The starting design was a helical minibinder of 94 residues, modelled against a PadR N-terminal domain-containing transcription regulator from Pyrobaculum.

Target sequence: MGPPPWAFISRRGLREVVLWLLSDRPMNGAEIIRAVEDFTWGFWRPSPGSVYPLLKQLEAEGLVSKRPDGRYELTESGRSAVKLIPWIRGPRLGAPRSIAEIIDELESWAMYITDVAITEPDRIAPYRERIRRIGELLSKI

Starting binder: SDEEADAANMDEQERLMLRFLYLLNQALKRQPPSMSLEEAKREAAKEVKNSPEGKELLRRLFRVLRRMAKSNDPKVRAQAKFLMKALRKIKKLQ

Predicted complex (target, then binder):
């Protein structure tokens, strides 16, 4: 049984929620994922594969900037873009992923794990050896 | 097509859910700061579900979720099942 389907938020709806959350305080991707889950009362939990590419896109658009501590904050342009527009597109229902999409998602999960290790190290501690083995596997490429 | 009908139902469900969540979060902000988060969420949910707009949103949400539950796509049906279960918990409060 795969993850719950409500774990999907459309890019447009997630975009608006993330901008709104960042208007409250700076956050890294892992903090944003938790904040979206809390804001949605557990009805939606975005994946790192949705959040981290969105943050890169918002940074490229000049709407957020990354602080030295890894947290993102709104720029002046980003503050002007904040709105509570209802989500108007549904989640995409799956086609098989290309290798490029898989690599993008892997990178996003790696960034998420790294952020969690900084903010909540006890959650990562049981998995250090498994993480190390994954790194060794990938280094053989 | 079935994909177009599913997309339309998913869009409607998400629009209604975002408004419902907005009401929930507004109600949560009105709870006493001394209250635990769990109790504050429960009280906020009771306030919203009993409000005129909250009642209408729940009615519309269950309507669209029932349409999604009849979809030929198992992911759409699963989303409907999970959301209906979660929303029923809110409806049953007090």
């Amino acid at each position: 049984m795969g993850p719950p389907p409500w774990a999907f938020i459309s890019r447009r709806g997630l975009r608006e929620v993330v901008l709104w959350l960042l208007s409250d305080r700076p956050m890294n991707g892992a903090e944003i994922i938790r904040a979206v889950e809390d804001f949605t009362w557990g009805f939606w939990r975005p994946s790192p594969g949705s959040v981290y590419p969105l943050l890169k896109q918002l940074e490229a658009e000049g709407l957020v900037s990354k602080r030295p501590d890894g947290r993102y904050e709104l720029t002046e342009s980003g503050r002007s873009a904040v709105k509570l527009i209802p989500w108007i597109r549904g989640p995409r229902l799956g086609a098989p992923r290309s290798i490029a999409e898989i690599i993008d998602e892997l990178e996003s999960w790696a960034m998420y794990i790294t952020d969690v290790a900084i903010t909540e190290p006890d959650r990562i501690a049981p998995y250090r050896e498994r993480i190390r083995r994954i790194g060794e596997l990938l280094s053989k490429i | 097509s079935d994909e177009e009908a599913d997309a339309a139902n998913m869009d409607e469900q998400e629009r209604l859910m975002l408004r419902f969540l907005y009401l929930l979060n507004q109600a949560l902000k009105r709870q006493p700061p001394s209250m635990s988060l769990e109790e504050a969420k429960r009280e906020a949910a009771k306030e919203v579900k009993n409000s005129p707009e909250g009642k209408e949103l729940l009615r519309r949400l269950f309507r669209v979720l029932r349409r999604m539950a009849k979809s030929n796509d198992p992911k759409v049906r699963a989303q409907a099942k999970f959301l209906m279960k979660a929303l029923r918990k809110i409806k049953k409060l007090q």

The binder sat mainly on its first and fourth helices. From helix 1, Leu21 lay against the target's Thr40, Trp41 and Phe43, while Asn25 hydrogen-bonded to Trp41 and the Phe39 backbone. Helix 4 lined the target's Phe43 and reached Pro4 and Trp6, and helix 2 added Lys41 and Ala44 beside the target's Trp41.

All structures and binding effects here came from computation, with nothing measured. Each mutant was built on the best design so far, the incumbent, and compared with it.

## Mutant 1: L21Q and D73V

The L21Q/D73V mutant was predicted to perform worse against the target than the incumbent. Binder Leu21 had rested among the target's Thr40, Trp41 and Phe43, while loop residue Asp73 only grazed its Leu93. The mutant could not be placed reliably. A polar amide may have suited that aromatic patch poorly, but the changes were not separated.

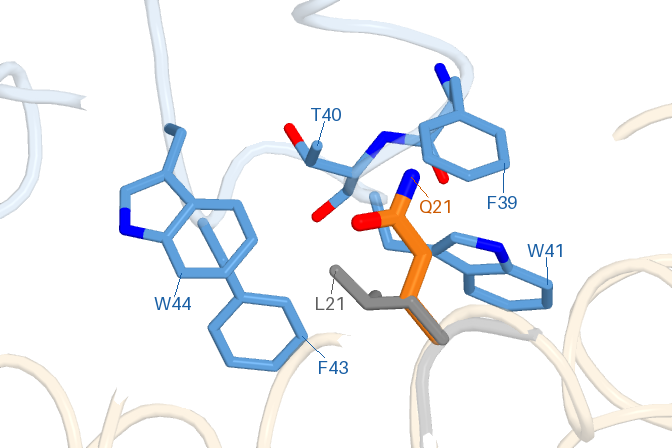
L21Q laid onto the earlier pose near target Phe39, Thr40, Trp41 and Phe43, with the old side chain gray, the new one orange and target residues blue. Throughout, dashed lines are the polar contacts of just the one model drawn; the text counts only contacts that most of the models share.

## Mutant 2: K41N

In the model, K41N seemed to bind less strongly than the incumbent. Binder Lys41, in helix 2, had leaned on the target's Trp41, and no dependable pose emerged with asparagine. Lysine's long carbon chain can cover an indole ring, which the shorter amide probably could not do.

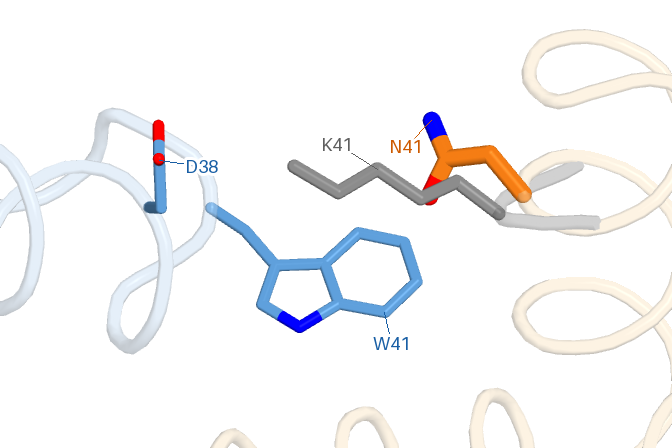
K41N laid onto the earlier pose beside target Asp38 and Trp41.

## Mutant 3: R63K

With R63K, the binder's predicted hold on the target was stronger. Position 63, in helix 3, made no lasting target contact with either side chain, and it kept its positive charge. The contacts did not explain the gain. R63K was carried forward in the new incumbent.

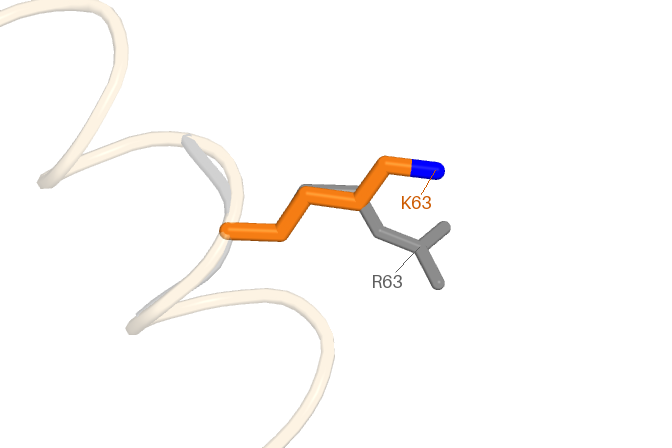
R63K, with the old binder laid onto the new pose and no target residue close enough to draw.

## Mutant 4: Y22N and L28Y

Versus the incumbent, Y22N/L28Y was predicted to be a far weaker binder. In the incumbent's helix 1, Tyr22 had no consistent partner and Leu28 just brushed the target's Trp41. The mutant's placement was uncertain. Asparagine is poor at supporting a helix and tyrosine may have crowded position 28, so either could have contributed.

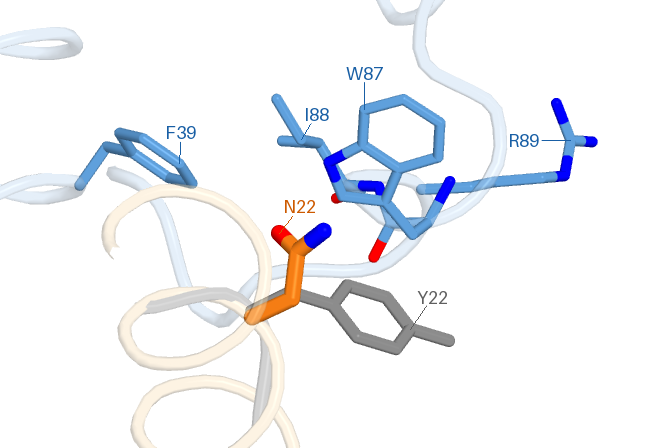
Y22N laid onto the earlier pose near target Phe39, Trp87, Ile88 and Arg89.

## Mutant 5: N25V and A45E

The N25V/A45E mutant performed far worse than the incumbent in the prediction. Binder Asn25 had hydrogen-bonded to the target's Trp41 and Phe39 backbone, and Ala45 sat at the edge of that tryptophan. No convincing pose was found. Valine's side chain cannot make those bonds, a plausible cost, although the charge added at 45 may also have hurt.

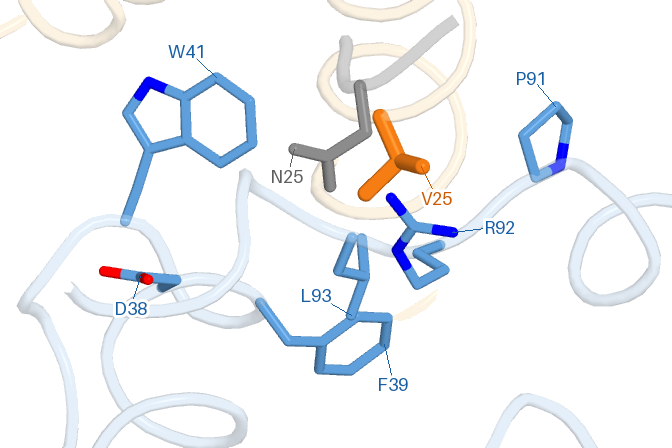
N25V near target Asp38, Phe39, Trp41 and Pro91 to Leu93.

## Mutant 6: K29R and A45N

K29R/A45N appeared, by computation, to bind less strongly than the incumbent. Binder Lys29 in helix 1 had no regular target contact, and Ala45 in helix 2 lightly met the target's Trp41. The model could not settle on a pose. Like glutamate, asparagine may have been too large or polar at 45, but neither was tested alone.

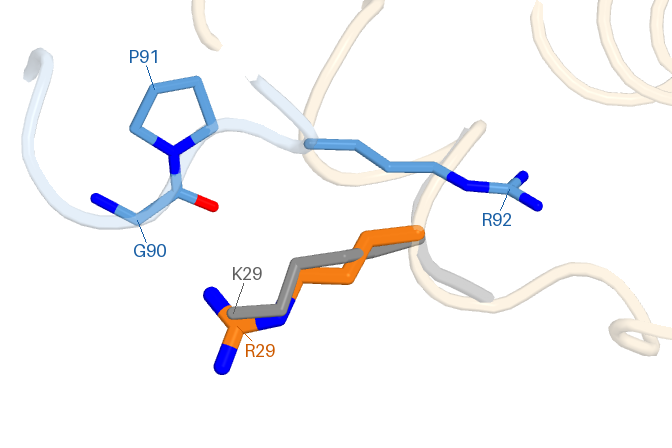
K29R laid onto the earlier pose near target Gly90, Pro91 and Arg92.

## Mutant 7: L24F and Q26D

In L24F/Q26D, the modelled hold on the target was much weaker. On binder helix 1, Leu24 had pressed against the target's Trp41, while Gln26 had no stable partner. The mutant had no trustworthy placement. A rigid phenyl ring might have crowded the tryptophan, or aspartate might have destabilized the helix.

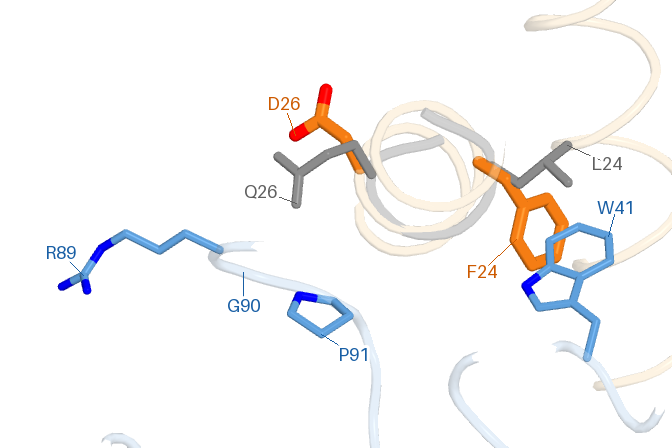
L24F and Q26D laid onto the earlier pose near target Trp41, Arg89, Gly90 and Pro91.

## Mutant 8: E14A

Next to the incumbent, E14A was probably the weaker binder, going by the prediction. Glu14, early in binder helix 1, had touched the target's Ile9 and hydrogen-bonded to Ser10 and the Gly13 backbone. With alanine the pose became uncertain, which suggested that the carboxylate helped anchor this end of the helix.

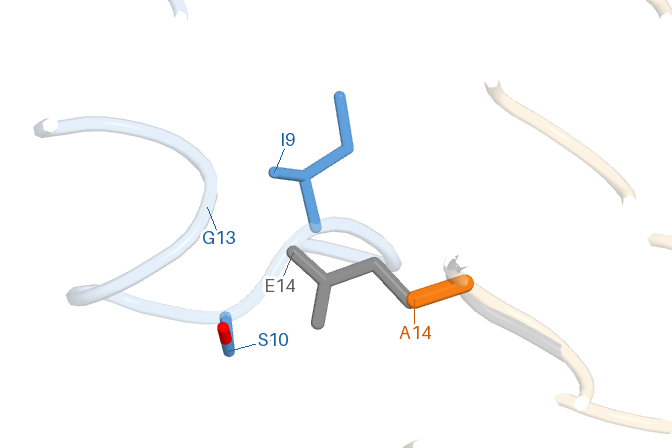
E14A laid onto the earlier pose beside target Ile9, Ser10 and Gly13.

## Mutant 9: Y22M

Y22M was computed to perform about on par with the incumbent. Binder Tyr22 had lacked a consistent contact, whereas the flexible, nonpolar methionine reached the target's Phe39. That extra contact brought no clear benefit, and tyrosine stayed.

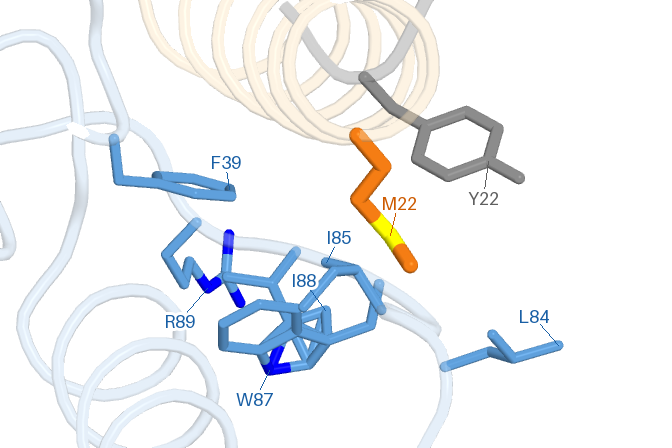
Y22M near target Phe39, Leu84, Ile85 and Trp87 to Arg89.

## Mutant 10: L21F and Q79R

The model indicated that L21F/Q79R bound far more strongly than the incumbent. Binder Leu21 had contacted the target's Phe8, Phe39 and Thr40, and Phe21 kept the latter pair while exchanging Phe8 for Phe43. In helix 4, Gln79 had rested on target Phe8, whereas Arg79 lay against Ala7 and hydrogen-bonded to its backbone. Binder Leu18 also gained contact with target Trp87.

A larger ring plausibly filled the aromatic patch better, and arginine has the reach to donate a bond to a loop backbone, though this mutant could not divide the credit. Both changes entered the new incumbent.

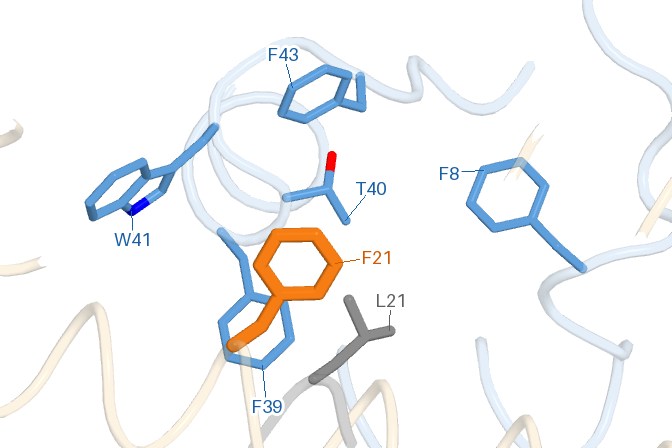
L21F among target Phe8, Phe39, Thr40, Trp41 and Phe43.

## Mutant 11: K75R

With K75R, the predicted grip was far weaker. Lys75 in binder helix 4 had no persistent contact in the incumbent. Arginine reached the target's Leu93, the binder shifted, and its Leu18 met target Val17. The new contacts may have come at the price of a poorer overall fit, despite the unchanged charge.

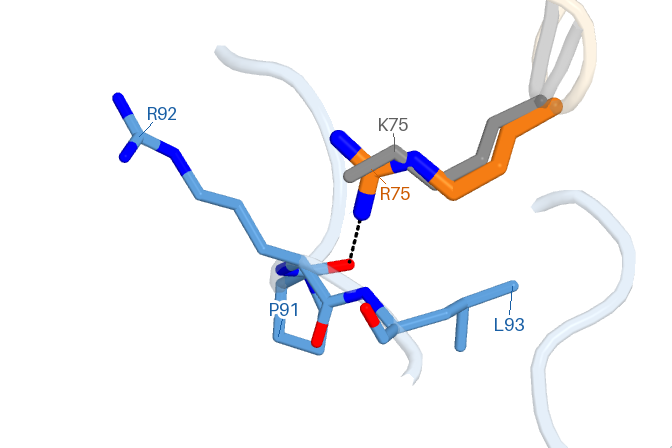
K75R near target Pro91, Arg92 and Leu93, with the old binder laid onto the new pose.

## Mutant 12: M10E and A86P

Against the incumbent, M10E/A86P was expected to be much the weaker binder. Binder position 10 engaged the target in neither form, and Pro86 touched target Phe43 as Ala86 had. However, the binder moved, losing the contacts of Leu18 with target Trp87, Ala44 with Trp41 and Ile90 with Phe43. Proline lacks the backbone NH a helix relies on, so it may have distorted helix 4.

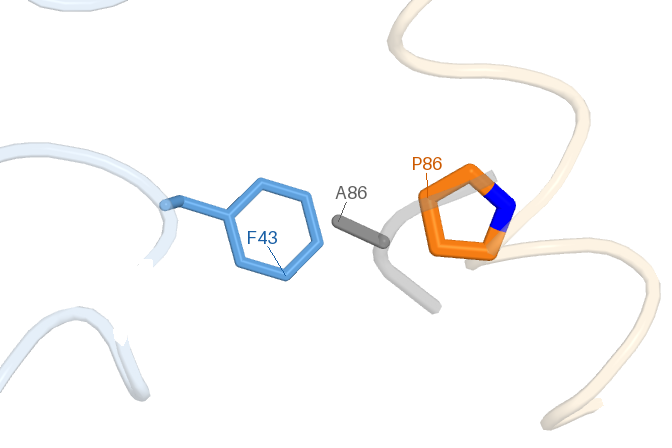
A86P beside target Phe43.

## Mutant 13: L18V and L83F

The predicted performance of L18V/L83F fell far below the incumbent's. Binder Leu18 had touched target Trp87, but Val18 met Ile9 and Phe39 instead. Phe83 kept Leu83's contact with target Phe8 and added Phe43. The binder repositioned and formed other new contacts, while its Ile90 left Phe43. Either change in side-chain size could have upset the fit.

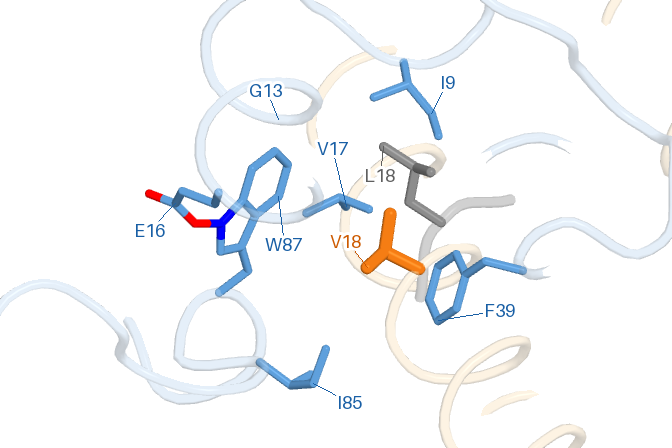
L18V near target Ile9, Val17, Phe39 and Trp87.

## Mutant 14: Y22R

Y22R seemed to bind far less strongly than the incumbent in the model. By now, binder Tyr22 was nestled against the target's Trp20, Trp87 and Ile88. Arginine traded these for Phe39, and binder Ala44 and Ile90 lost their hold on target Trp41 and Phe43. A charged group probably suited this hydrophobic site poorly. Methionine had been tolerated, but it is uncharged and was tried before this packing appeared.

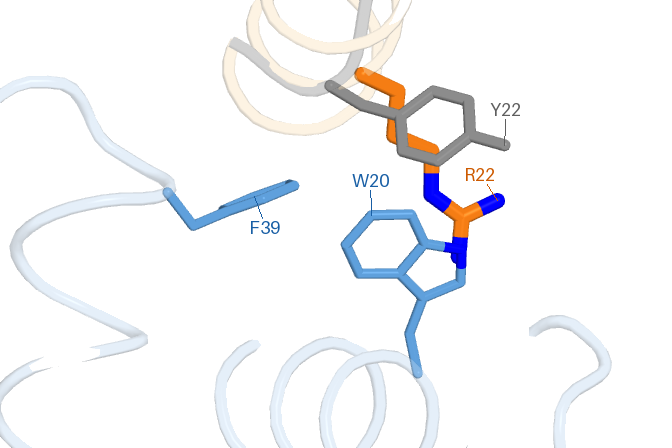
Y22R near target Trp20 and Phe39, with the old binder laid onto the new pose.

## Mutant 15: M10E

With M10E alone, the computed hold was essentially unchanged. Neither side chain at this helix 1 position kept contact with the target, and the incumbent stayed. This pointed to A86P as the likely cause of the loss in mutant 12.

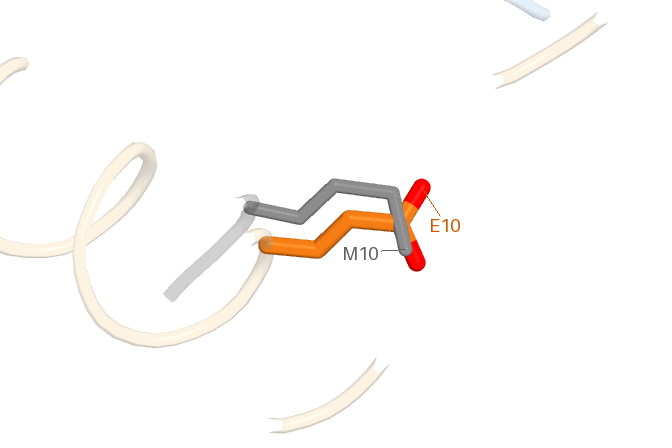
M10E, with no target residue near enough to draw.

## Mutant 16: R79T

Compared with the incumbent, R79T was predicted to be by far the weaker binder. Binder Thr79 still touched target Ala7 but lost arginine's hydrogen bond to its backbone. Binder Phe82 gained contact with target Phe43 as Ile90 lost it. Threonine was presumably too short to make the bond, and its branching is also less favorable in a helix.

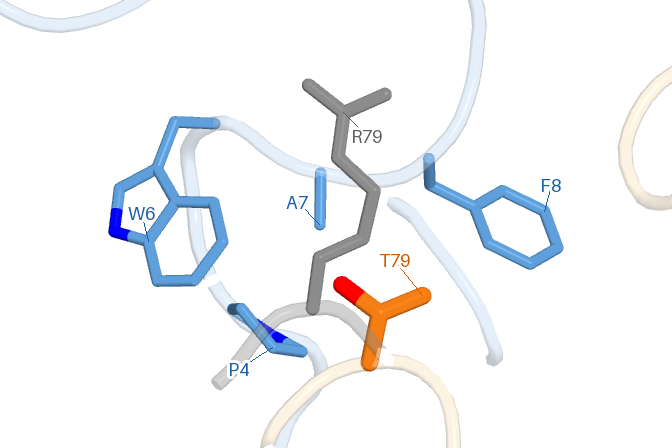
R79T beside target Pro4, Trp6, Ala7 and Phe8.

## Mutant 17: L18F and R79Q

L18F/R79Q did worse than the incumbent in the calculation. Binder position 18 moved from target Trp87 to Val17, Trp20 and Phe39, while Gln79 only skimmed Ala7 and Phe8, without the backbone bond. The binder shifted, and its Ala44, Leu83 and Ile90 lost contacts. The result fitted a role for Arg79, but the bulkier Phe18 may have contributed.

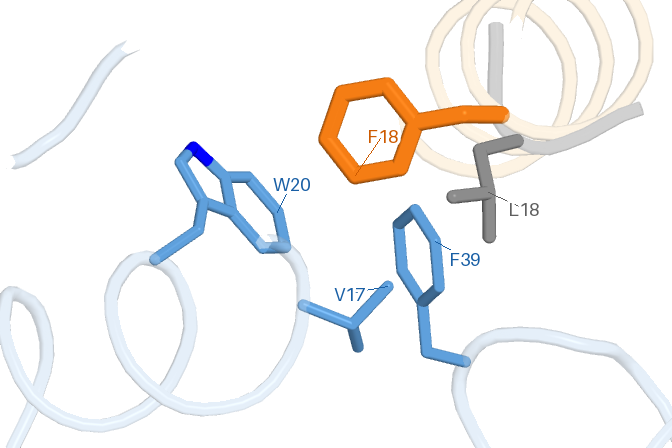
L18F near target Val17, Trp20 and Phe39, with the old binder laid onto the new pose.

## Mutant 18: F21L and F82S

F21L/F82S looked, in the prediction, to bind far less strongly than the incumbent. Binder Leu21 kept target Phe39 and Thr40 but lost Phe43. Binder Phe82 had covered target Pro4 and Phe8, whereas Ser82 met only Pro5. The pose moved, and binder Ile90 also left Phe43. Losing aromatic surface likely mattered, though neither ring's share was isolated.

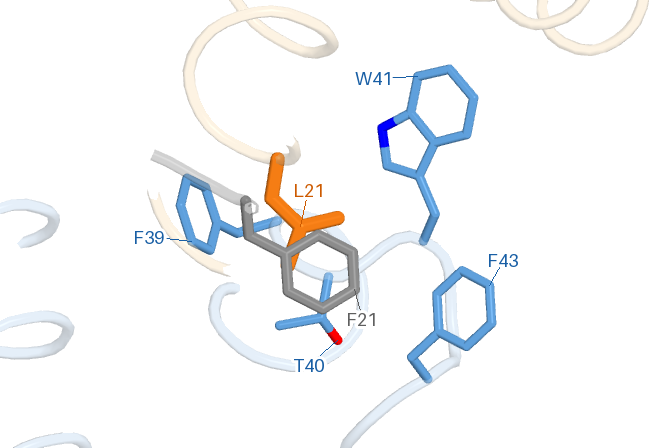
F21L beside target Phe39, Thr40, Trp41 and Phe43.

## What the target favors

The best design was mutant 10, carrying L21F, R63K and Q79R. It had a confidently modelled interface and was predicted to bind far better than the start.

Final binder: SDEEADAANMDEQERLMLRFFYLLNQALKRQPPSMSLEEAKREAAKEVKNSPEGKELLRRLFKVLRRMAKSNDPKVRARAKFLMKALRKIKKLQ

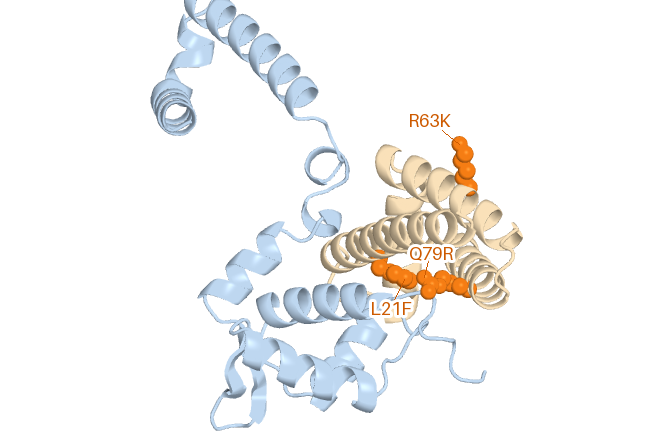
The final complex, with the target pale blue, the binder pale orange and side chains that differ from the start as orange spheres.

The predictions favor nonpolar cover for the target's Phe39, Trp41 and Phe43. In this binder that meant an aromatic ring at 21, Leu24 and the long Lys41 against the tryptophan, small alanines at 44 and 45, and Ala86 and Ile90 against Phe43. Leu18 and Tyr22 covered the target's Trp87 region, while Phe82 and Leu83 covered its Phe8. Many of these were altered only in pairs or not at all, so their individual importance remains uncertain.

The predictions also favor polar side chains that reach the target's backbone: Glu14 at Ser10 and Gly13, Arg79 at Ala7, and probably Asn25 at Phe39. They argue against shortening binder residues 14, 41 or 79, putting arginine at 22 or 75, and placing proline within helix 4. Extra contacts alone were a poor guide, since several mutants gained them while shifting to a pose predicted to bind more weakly.